The target is the bacterial nucleoid-associated protein DP1429.

Target sequence: MDISKLMQQAKDMQGKMAAIQEDLAKKIITGSAGGGMVEVQVNGQGEILAIKIEDALINTDEKEMLQDLVTAATNDGLRRAKDLSKQEMGQLTGGMNLPDLTNFLS

Starting minibinder: MSRAERSLEEFRELARRLRRRAEDNEQLREWAKLLRSIYREVERAAESGASEEEIEEIAERLMEISRAYMRVFRGD

Folding the sequences together gives this model.
Amino acid sequence: MDISKLMQQAKDMQGKMAAIQEDLAKKIITGSAGGGMVEVQVNGQGEILAIKIEDALINTDEKEMLQDLVTAATNDGLRRAKDLSKQEMGQLTGGMNLPDLTNFLS
Amino acid sequence: MSRAERSLEEFRELARRLRRRAEDNEQLREWAKLLRSIYREVERAAESGASEEEIEEIAERLMEISRAYMRVFRGD
Repeated sequence: MDISKLMQQAKDMQGKMAAIQEDLAKKIITGSAGGGMVEVQVNGQGEILAIKIEDALINTDEKEMLQDLVTAATNDGLRRAKDLSKQEMGQLTGGMNLPDLTNFLS
Repeated sequence: MSRAERSLEEFRELARRLRRRAEDNEQLREWAKLLRSIYREVERAAESGASEEEIEEIAERLMEISRAYMRVFRGD
């Protein structure tokens, strides 16, 4: 493969990567715990955007439960966002099985 | 060492680091294999007289992509 084709492939990959990262920032994922008593909104890049807590958890008798559910819902949201990011970024290499690159390896 | 040779060495070092971190991640492993094949193609182009600017630019672009992959799959 000549150098001009390699350059164009590198530019195409960067463009696709940038587009994926931009799209991930726009996607909203909800993590939850306690049957939905705590919900955490996260975007595809792992930013926490909002936390929603049911009123029943807002009292001194429920402090420990509130802390546990916020932690669980946050981790659930972050896990889902990371899974989405891996899915989207993983497709970059899956589309690059070109015959020229395969022959070079041989 | 020329700028192209320095860029290729940095690229090679990043590819090695990616391979070591890819032991438990299939997508990183596939990317590391692809990077090594591309590295050999760029090295051949350098031996055949490709310009230093082209070699440096390709290496920088591939390193940027590799860093993004490592951030996503390794949490770095």

All structures and effects described here are predictions from a structural model, and none has been verified by experiment.

The first variant is Leu34→Met + Glu54→Arg + Leu62→Gln + Glu64→Gln. In the starting binder, Leu34, Glu54 and Leu62 lie against the target's Met96, Ile3 and Ala10, respectively, and Glu64 hydrogen-bonds to its Gln14. According to the structural model, these edits greatly decrease binding, and no reliable complex emerges. Putting polar glutamine at a nonpolar contact could be costly, but the edits cannot be judged separately.

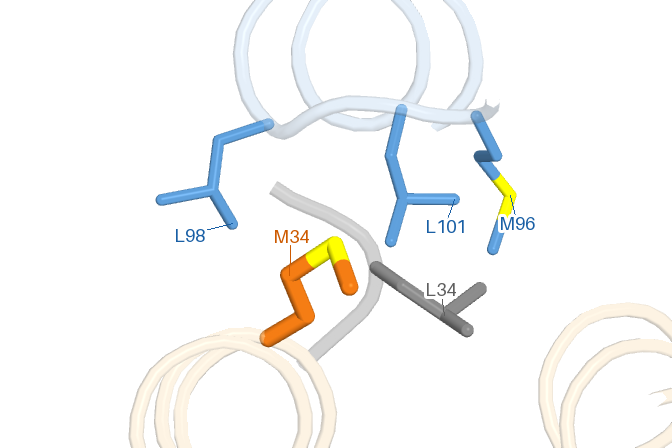
Leu34→Met near the target's Met96, Leu98 and Leu101, with the old side chain in gray, the new one in orange and target residues in blue. The close-ups each come from a single predicted structure, whose polar contacts are dashed; the text counts only contacts that most of the models share.

Ala50→Glu changes a binder loop residue that rests on the target's Ile3. The edit appears inconsequential for predicted binding. Glu50 finds no lasting partner, and the binder's Ala45 also loses touch with Ile3, suggesting that these small contacts contribute little. The starting design remains the parent, the best design so far and the base for the next edit.

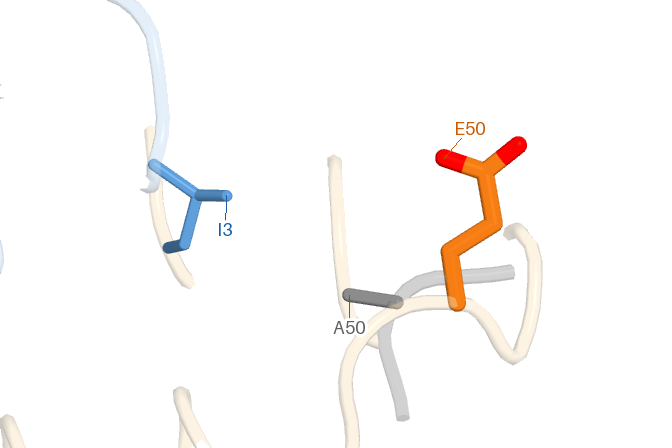
Ala50→Glu beside the target's Ile3.

Val42→Ile enlarges a side chain in the binder's second helix that only grazes the target's Leu6. With this edit introduced, predicted affinity holds steady. Ile42 and the binder's Ile38 now sit against Leu6, and its Tyr69 reaches the target's Met13 and Thr93, while its Ala68 leaves Met17. The extra carbon seems to fit, but the added contacts bring no clear benefit, and the edit is not kept.

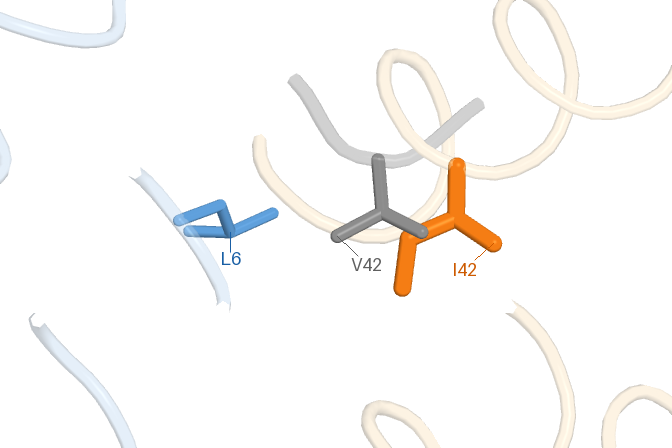
Val42→Ile beside the target's Leu6.

Arg40→Met removes a positive charge from a second-helix position with no consistent target contact. For this variant, computed affinity relative to the parent stays level. Methionine is no more engaged than arginine was, which probably explains the indifference. Elsewhere, the binder's Tyr69 gains a hydrogen bond to the target's Thr93 and its Ser37 loses Leu105. The parent stands.

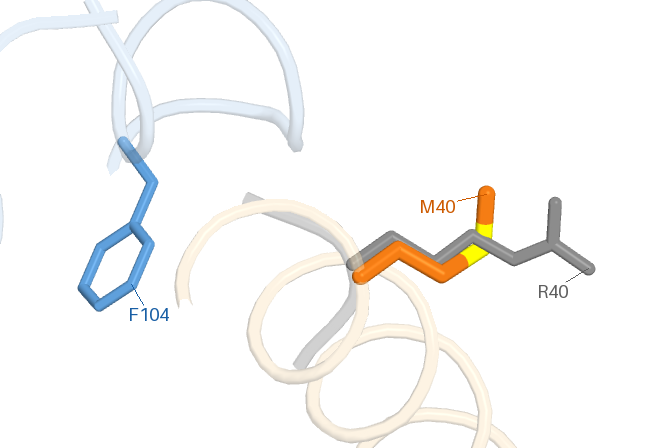
Arg40→Met near the target's Phe104.

Next comes Ala50→Ile + Glu57→Lys + Glu64→Thr + Tyr69→Val. Ala50 touches the target's Ile3, Glu57 its Met7, and Glu64 hydrogen-bonds to its Gln14. Tyr69, in the binder's third helix, lies against the target's Met89 and Leu92 and hydrogen-bonds to the backbone of Met89 and Thr93. The model predicts that the combination sharply decreases binding, with no dependable placement for the binder. Valine has neither tyrosine's reach nor its hydroxyl, a plausible cause, though the other edits may share responsibility.

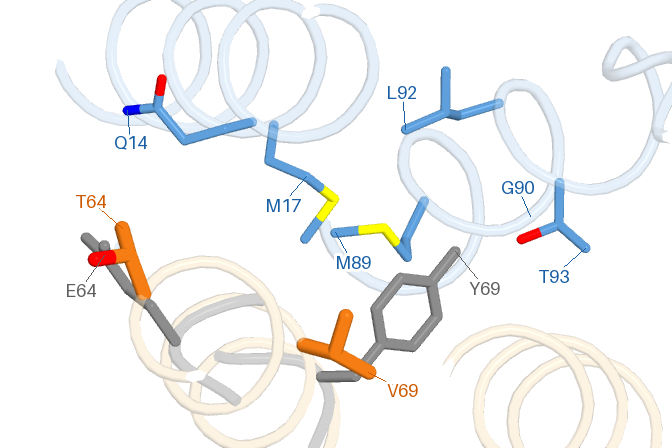
Tyr69→Val and Glu64→Thr with the target's Gln14, Met17, Met89, Leu92 and Thr93.

Trp31→Tyr swaps one aromatic residue for another in the second helix, where tryptophan contacts the target's Met13 and Thr93. The edit appears beneficial to predicted binding, and this variant becomes the parent. Tyr31 keeps Thr93, while the binder's Ile38 and Leu62 take up contact with Met13 and its Tyr69 reaches Met17. Some contacts lapse, including the binder's Phe73 with the target's Met89. The smaller ring may let neighboring side chains settle more closely around Met13.

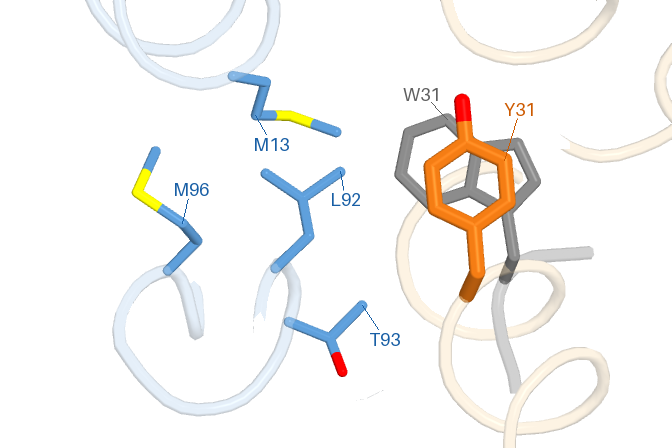
Trp31→Tyr with the target's Met13, Leu92, Thr93 and Met96.

On that parent, the next variant makes Leu34→Ile + Arg40→Met + Glu41→Pro + Tyr69→Lys. Leu34 now nestles among the target's Met13, Thr93 and Leu98, and Arg40 brushes its Phe104. Glu41 touches the target's Leu6 and hydrogen-bonds to the Met1 backbone, while Tyr69 contacts its Met17, Met89 and Leu92. With these edits, modelled affinity falls steeply and the binding mode becomes uncertain. Proline tends to disrupt a helix, and lysine brings a charge to a greasy patch, so either could be responsible.

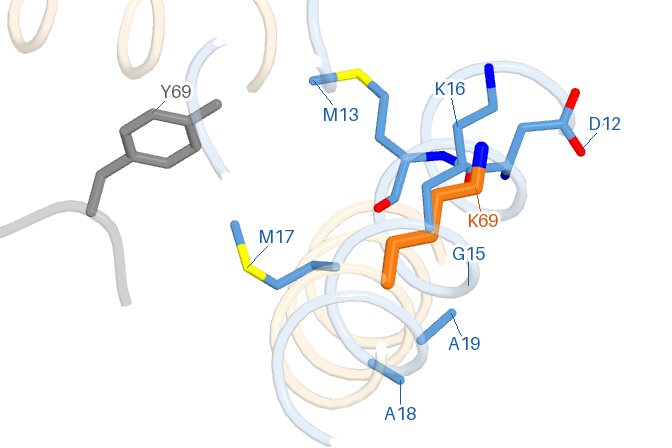
Tyr69→Lys overlaid on the parent's pose, near the target's Met13, Lys16 and Met17.

Tyr31→Arg + Ile38→Val + Ile55→Val + Val72→Leu touches both ends of the interface. Tyr31 rests on the target's Thr93, Ile38 on its Gln9 and Met13, and Val72 on its Ser85, Lys86 and Met89, while Ile55 just skims its Ile3. Predicted affinity relative to the parent drops a long way, and the model finds no convincing complex. Losing the ring at 31 while trimming 38 may undo the fit near Met13, although no edit is isolated here.

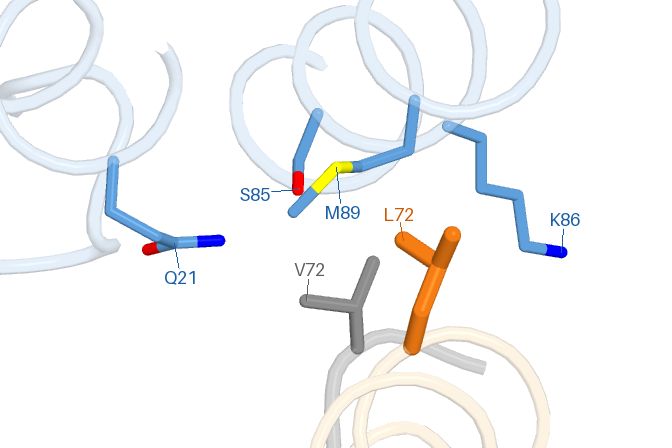
Val72→Leu with the target's Gln21, Ser85, Lys86 and Met89.

Ser37→Gly removes a second-helix side chain that makes only glancing contact with the target's Leu101. According to the model, this leaves binding essentially unaffected. Glycine stays just as loosely associated with Leu101, so the serine hydroxyl probably adds little. The parent keeps Ser37.

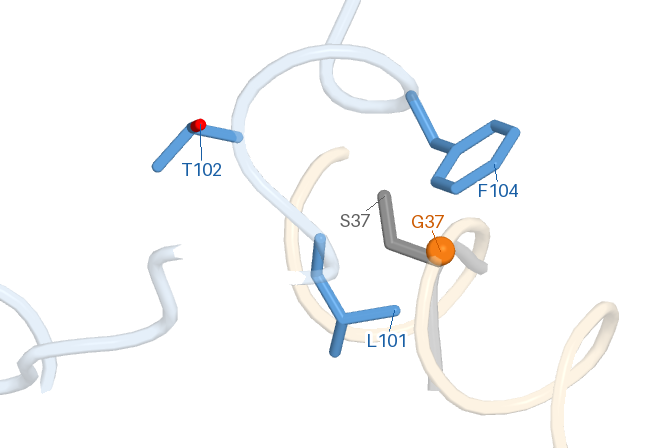
Ser37→Gly near the target's Leu101, Thr102 and Phe104.

Asp76→Ser alters the binder's last residue, which lies at the edge of contact with the target's Lys82. The edit appears detrimental in the prediction and is dropped. Ser76 only brushes the target's Lys86, and farther away the binder's Leu62 loses Met13. A negative charge near these lysines plausibly helps even without a close pairing, and serine cannot supply one.

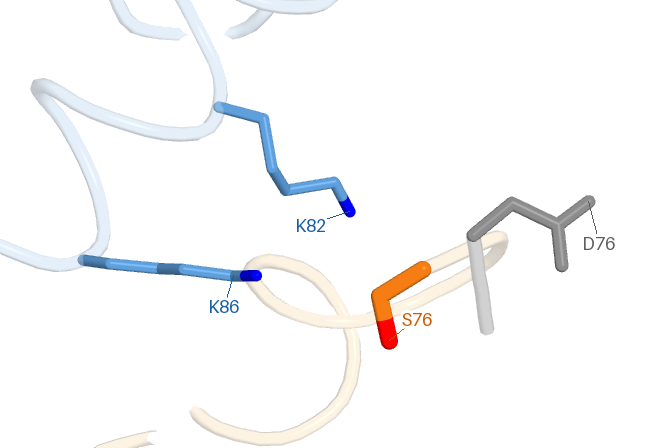
Asp76→Ser near the target's Lys82 and Lys86.

Ile38→Val + Ala45→Leu + Ile65→Leu + Tyr69→Phe uses only hydrophobic replacements. Ile38 contacts the target's Gln9 and Met13, Ala45 grazes its Ile3, and Ile65 meets its Met13 and Gln14. Tyr69 adds a hydrogen bond to the target's Met89 backbone to its nonpolar contacts. With the edits in place, expected affinity falls heavily, and no trustworthy bound arrangement is found. Phenylalanine lacks the hydroxyl and the other swaps reshape the surface, so hydrophobicity alone seems not to ensure a fit.

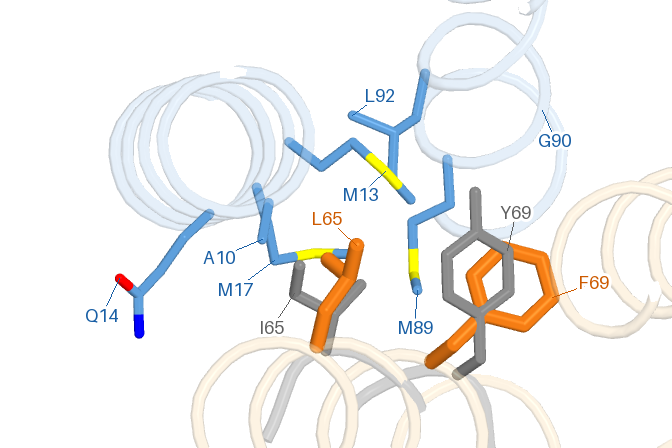
Tyr69→Phe and Ile65→Leu overlaid on the parent's pose, with the target's Met13, Gln14, Met17, Met89 and Leu92.

Arg44→Gln neutralizes a second-helix residue that has no persistent partner on the target. Computed affinity stays level with the parent's. Glutamine makes no lasting contact either, as would be expected of a position outside the working interface, and the edit is not carried forward.

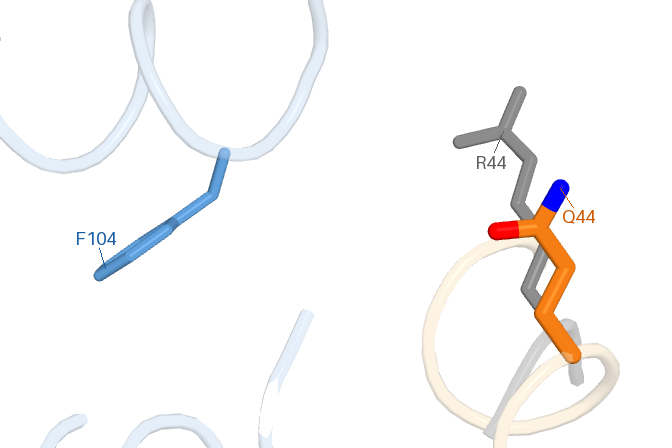
Arg44→Gln near the target's Phe104.

The next variant is Glu41→Lys + Glu57→Arg + Tyr69→Thr + Gly75→Phe. Glu41 engages the target's Met1 backbone and Leu6, Glu57 its Met7, and Tyr69 its Met17, Met89 and Leu92. The backbone of Gly75, in the binder's tail, hydrogen-bonds to the target's Lys82. The model has these edits decreasing binding severely, leaving the binder without a well-defined position. Reversing charges against a lysine-bearing target may be unfavorable, as may losing the tyrosine ring, but the effects are entangled.

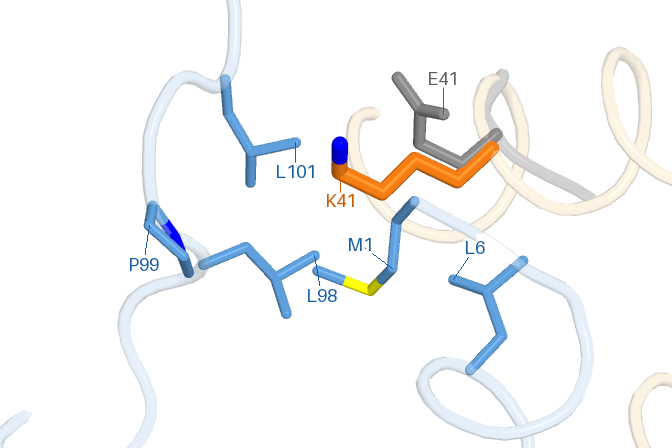
Glu41→Lys overlaid on the parent's pose, with the target's Met1, Leu6, Leu98, Pro99 and Leu101.

Gln27→Leu replaces a polar residue early in the second helix that lies against the target's Gly90. This edit appears strongly detrimental to predicted binding, enough by itself that the model cannot settle on a complex. Glycine leaves the target's backbone exposed, which may suit an amide better than a branched hydrocarbon. The parent's contacts alone do not explain so large an effect.

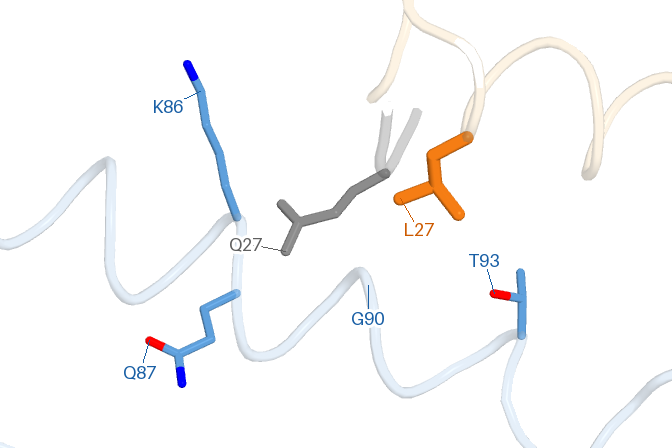
Gln27→Leu overlaid on the parent's pose, with the target's Lys86, Gln87, Gly90 and Thr93.

Asn25→Asp + Ile55→Val + Arg61→Ile + Ile65→Val combines a loop edit with changes along the third helix. Asn25 and Ile55 lightly touch the target's Lys86 and Ile3, respectively, and Ile65 contacts its Met13 and Gln14. Arg61 lies across the target's Ala10, Lys11 and Gln14, hydrogen-bonding to Gln14 but holding its positive charge close to that of Lys11. With these edits introduced, predicted affinity rises substantially, and all four pass into the new parent.

Ile61 covers the same target residues, giving up the hydrogen bond but removing the like-charge pairing. Val65 keeps its partners and adds Met17, while Asp25 and Val55 remain marginal. The binder's Gln27 trades Gly90 for a hydrogen bond to the target's Lys86 backbone, its Asp76 forms a salt bridge with Lys82, and its Tyr69 loses the bond to Met89. Relief of charge repulsion is an attractive explanation, but no single edit can take the credit.

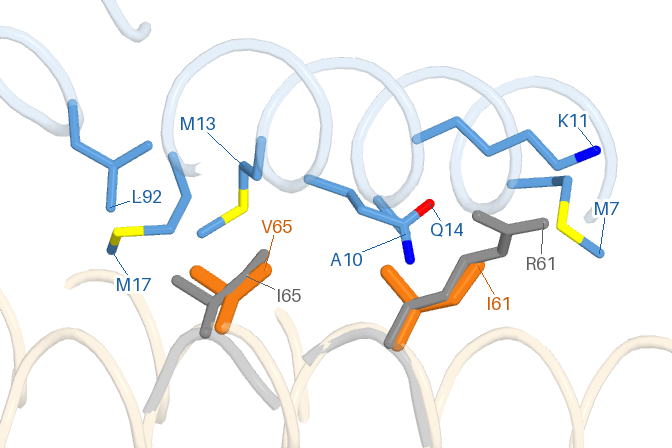
Arg61→Ile and Ile65→Val with the target's Ala10, Lys11, Met13, Gln14 and Met17.

Glu54→Leu changes a third-helix residue that rests on the target's Ile3 and Met7. Modelled affinity stays about level with the parent's, so the edit is not kept. Leucine makes the same contacts, suggesting that glutamate's carbon chain already provides what this spot can use.

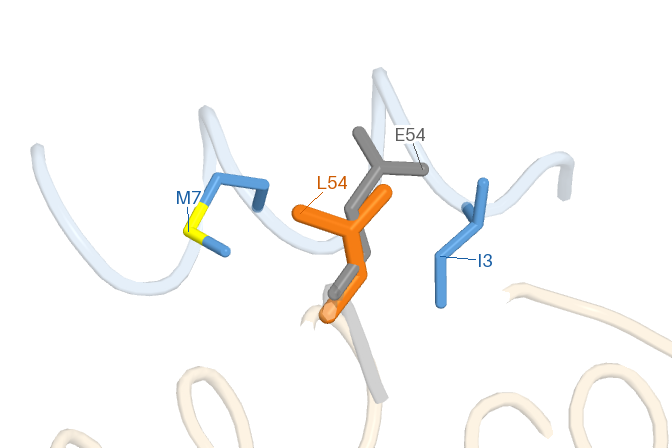
Glu54→Leu beside the target's Ile3 and Met7.

The best design overall carries Asn25→Asp + Trp31→Tyr + Ile55→Val + Arg61→Ile + Ile65→Val. It is predicted to bind far better than the starting design, through an interface modelled with confidence.

Final minibinder: MSRAERSLEEFRELARRLRRRAEDDEQLREYAKLLRSIYREVERAAESGASEEEVEEIAEILMEVSRAYMRVFRGD

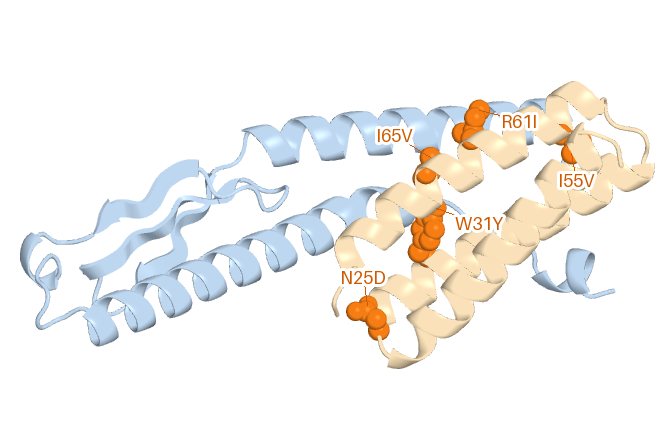
The final complex, with the target in pale blue, the binder in pale orange and side chains that differ from the start as orange spheres.

For this target, the predictions favor a closely fitted nonpolar surface. The binder's Ile38, Ile58, Ile61, Leu62 and Val65 follow the target helix from Ile3 to Met17, while its Tyr31, Leu34, Tyr69 and Val72 cover the region from Ser85 to Leu98. Tyrosine is preferred to tryptophan at 31, and a neutral side chain at 61 accompanies the largest predicted gain. Around this core, the model favors glutamine at binder position 27, near the target's backbone, and an acid at 76, facing its Lys82 and Lys86. The binder's Glu57 and Glu64 complement the target's Lys11 and Gln14.

The predictions argue against leucine at 27, against neutralizing Asp76 and, more tentatively, against positive charge beside the target's Lys11. Tyr69 is safest left alone, since every variant replacing it fares much worse in the model, though always alongside other edits. Binder positions 37, 40, 42, 44, 50 and 54 tolerate the single edits tried, with no clear predicted gain.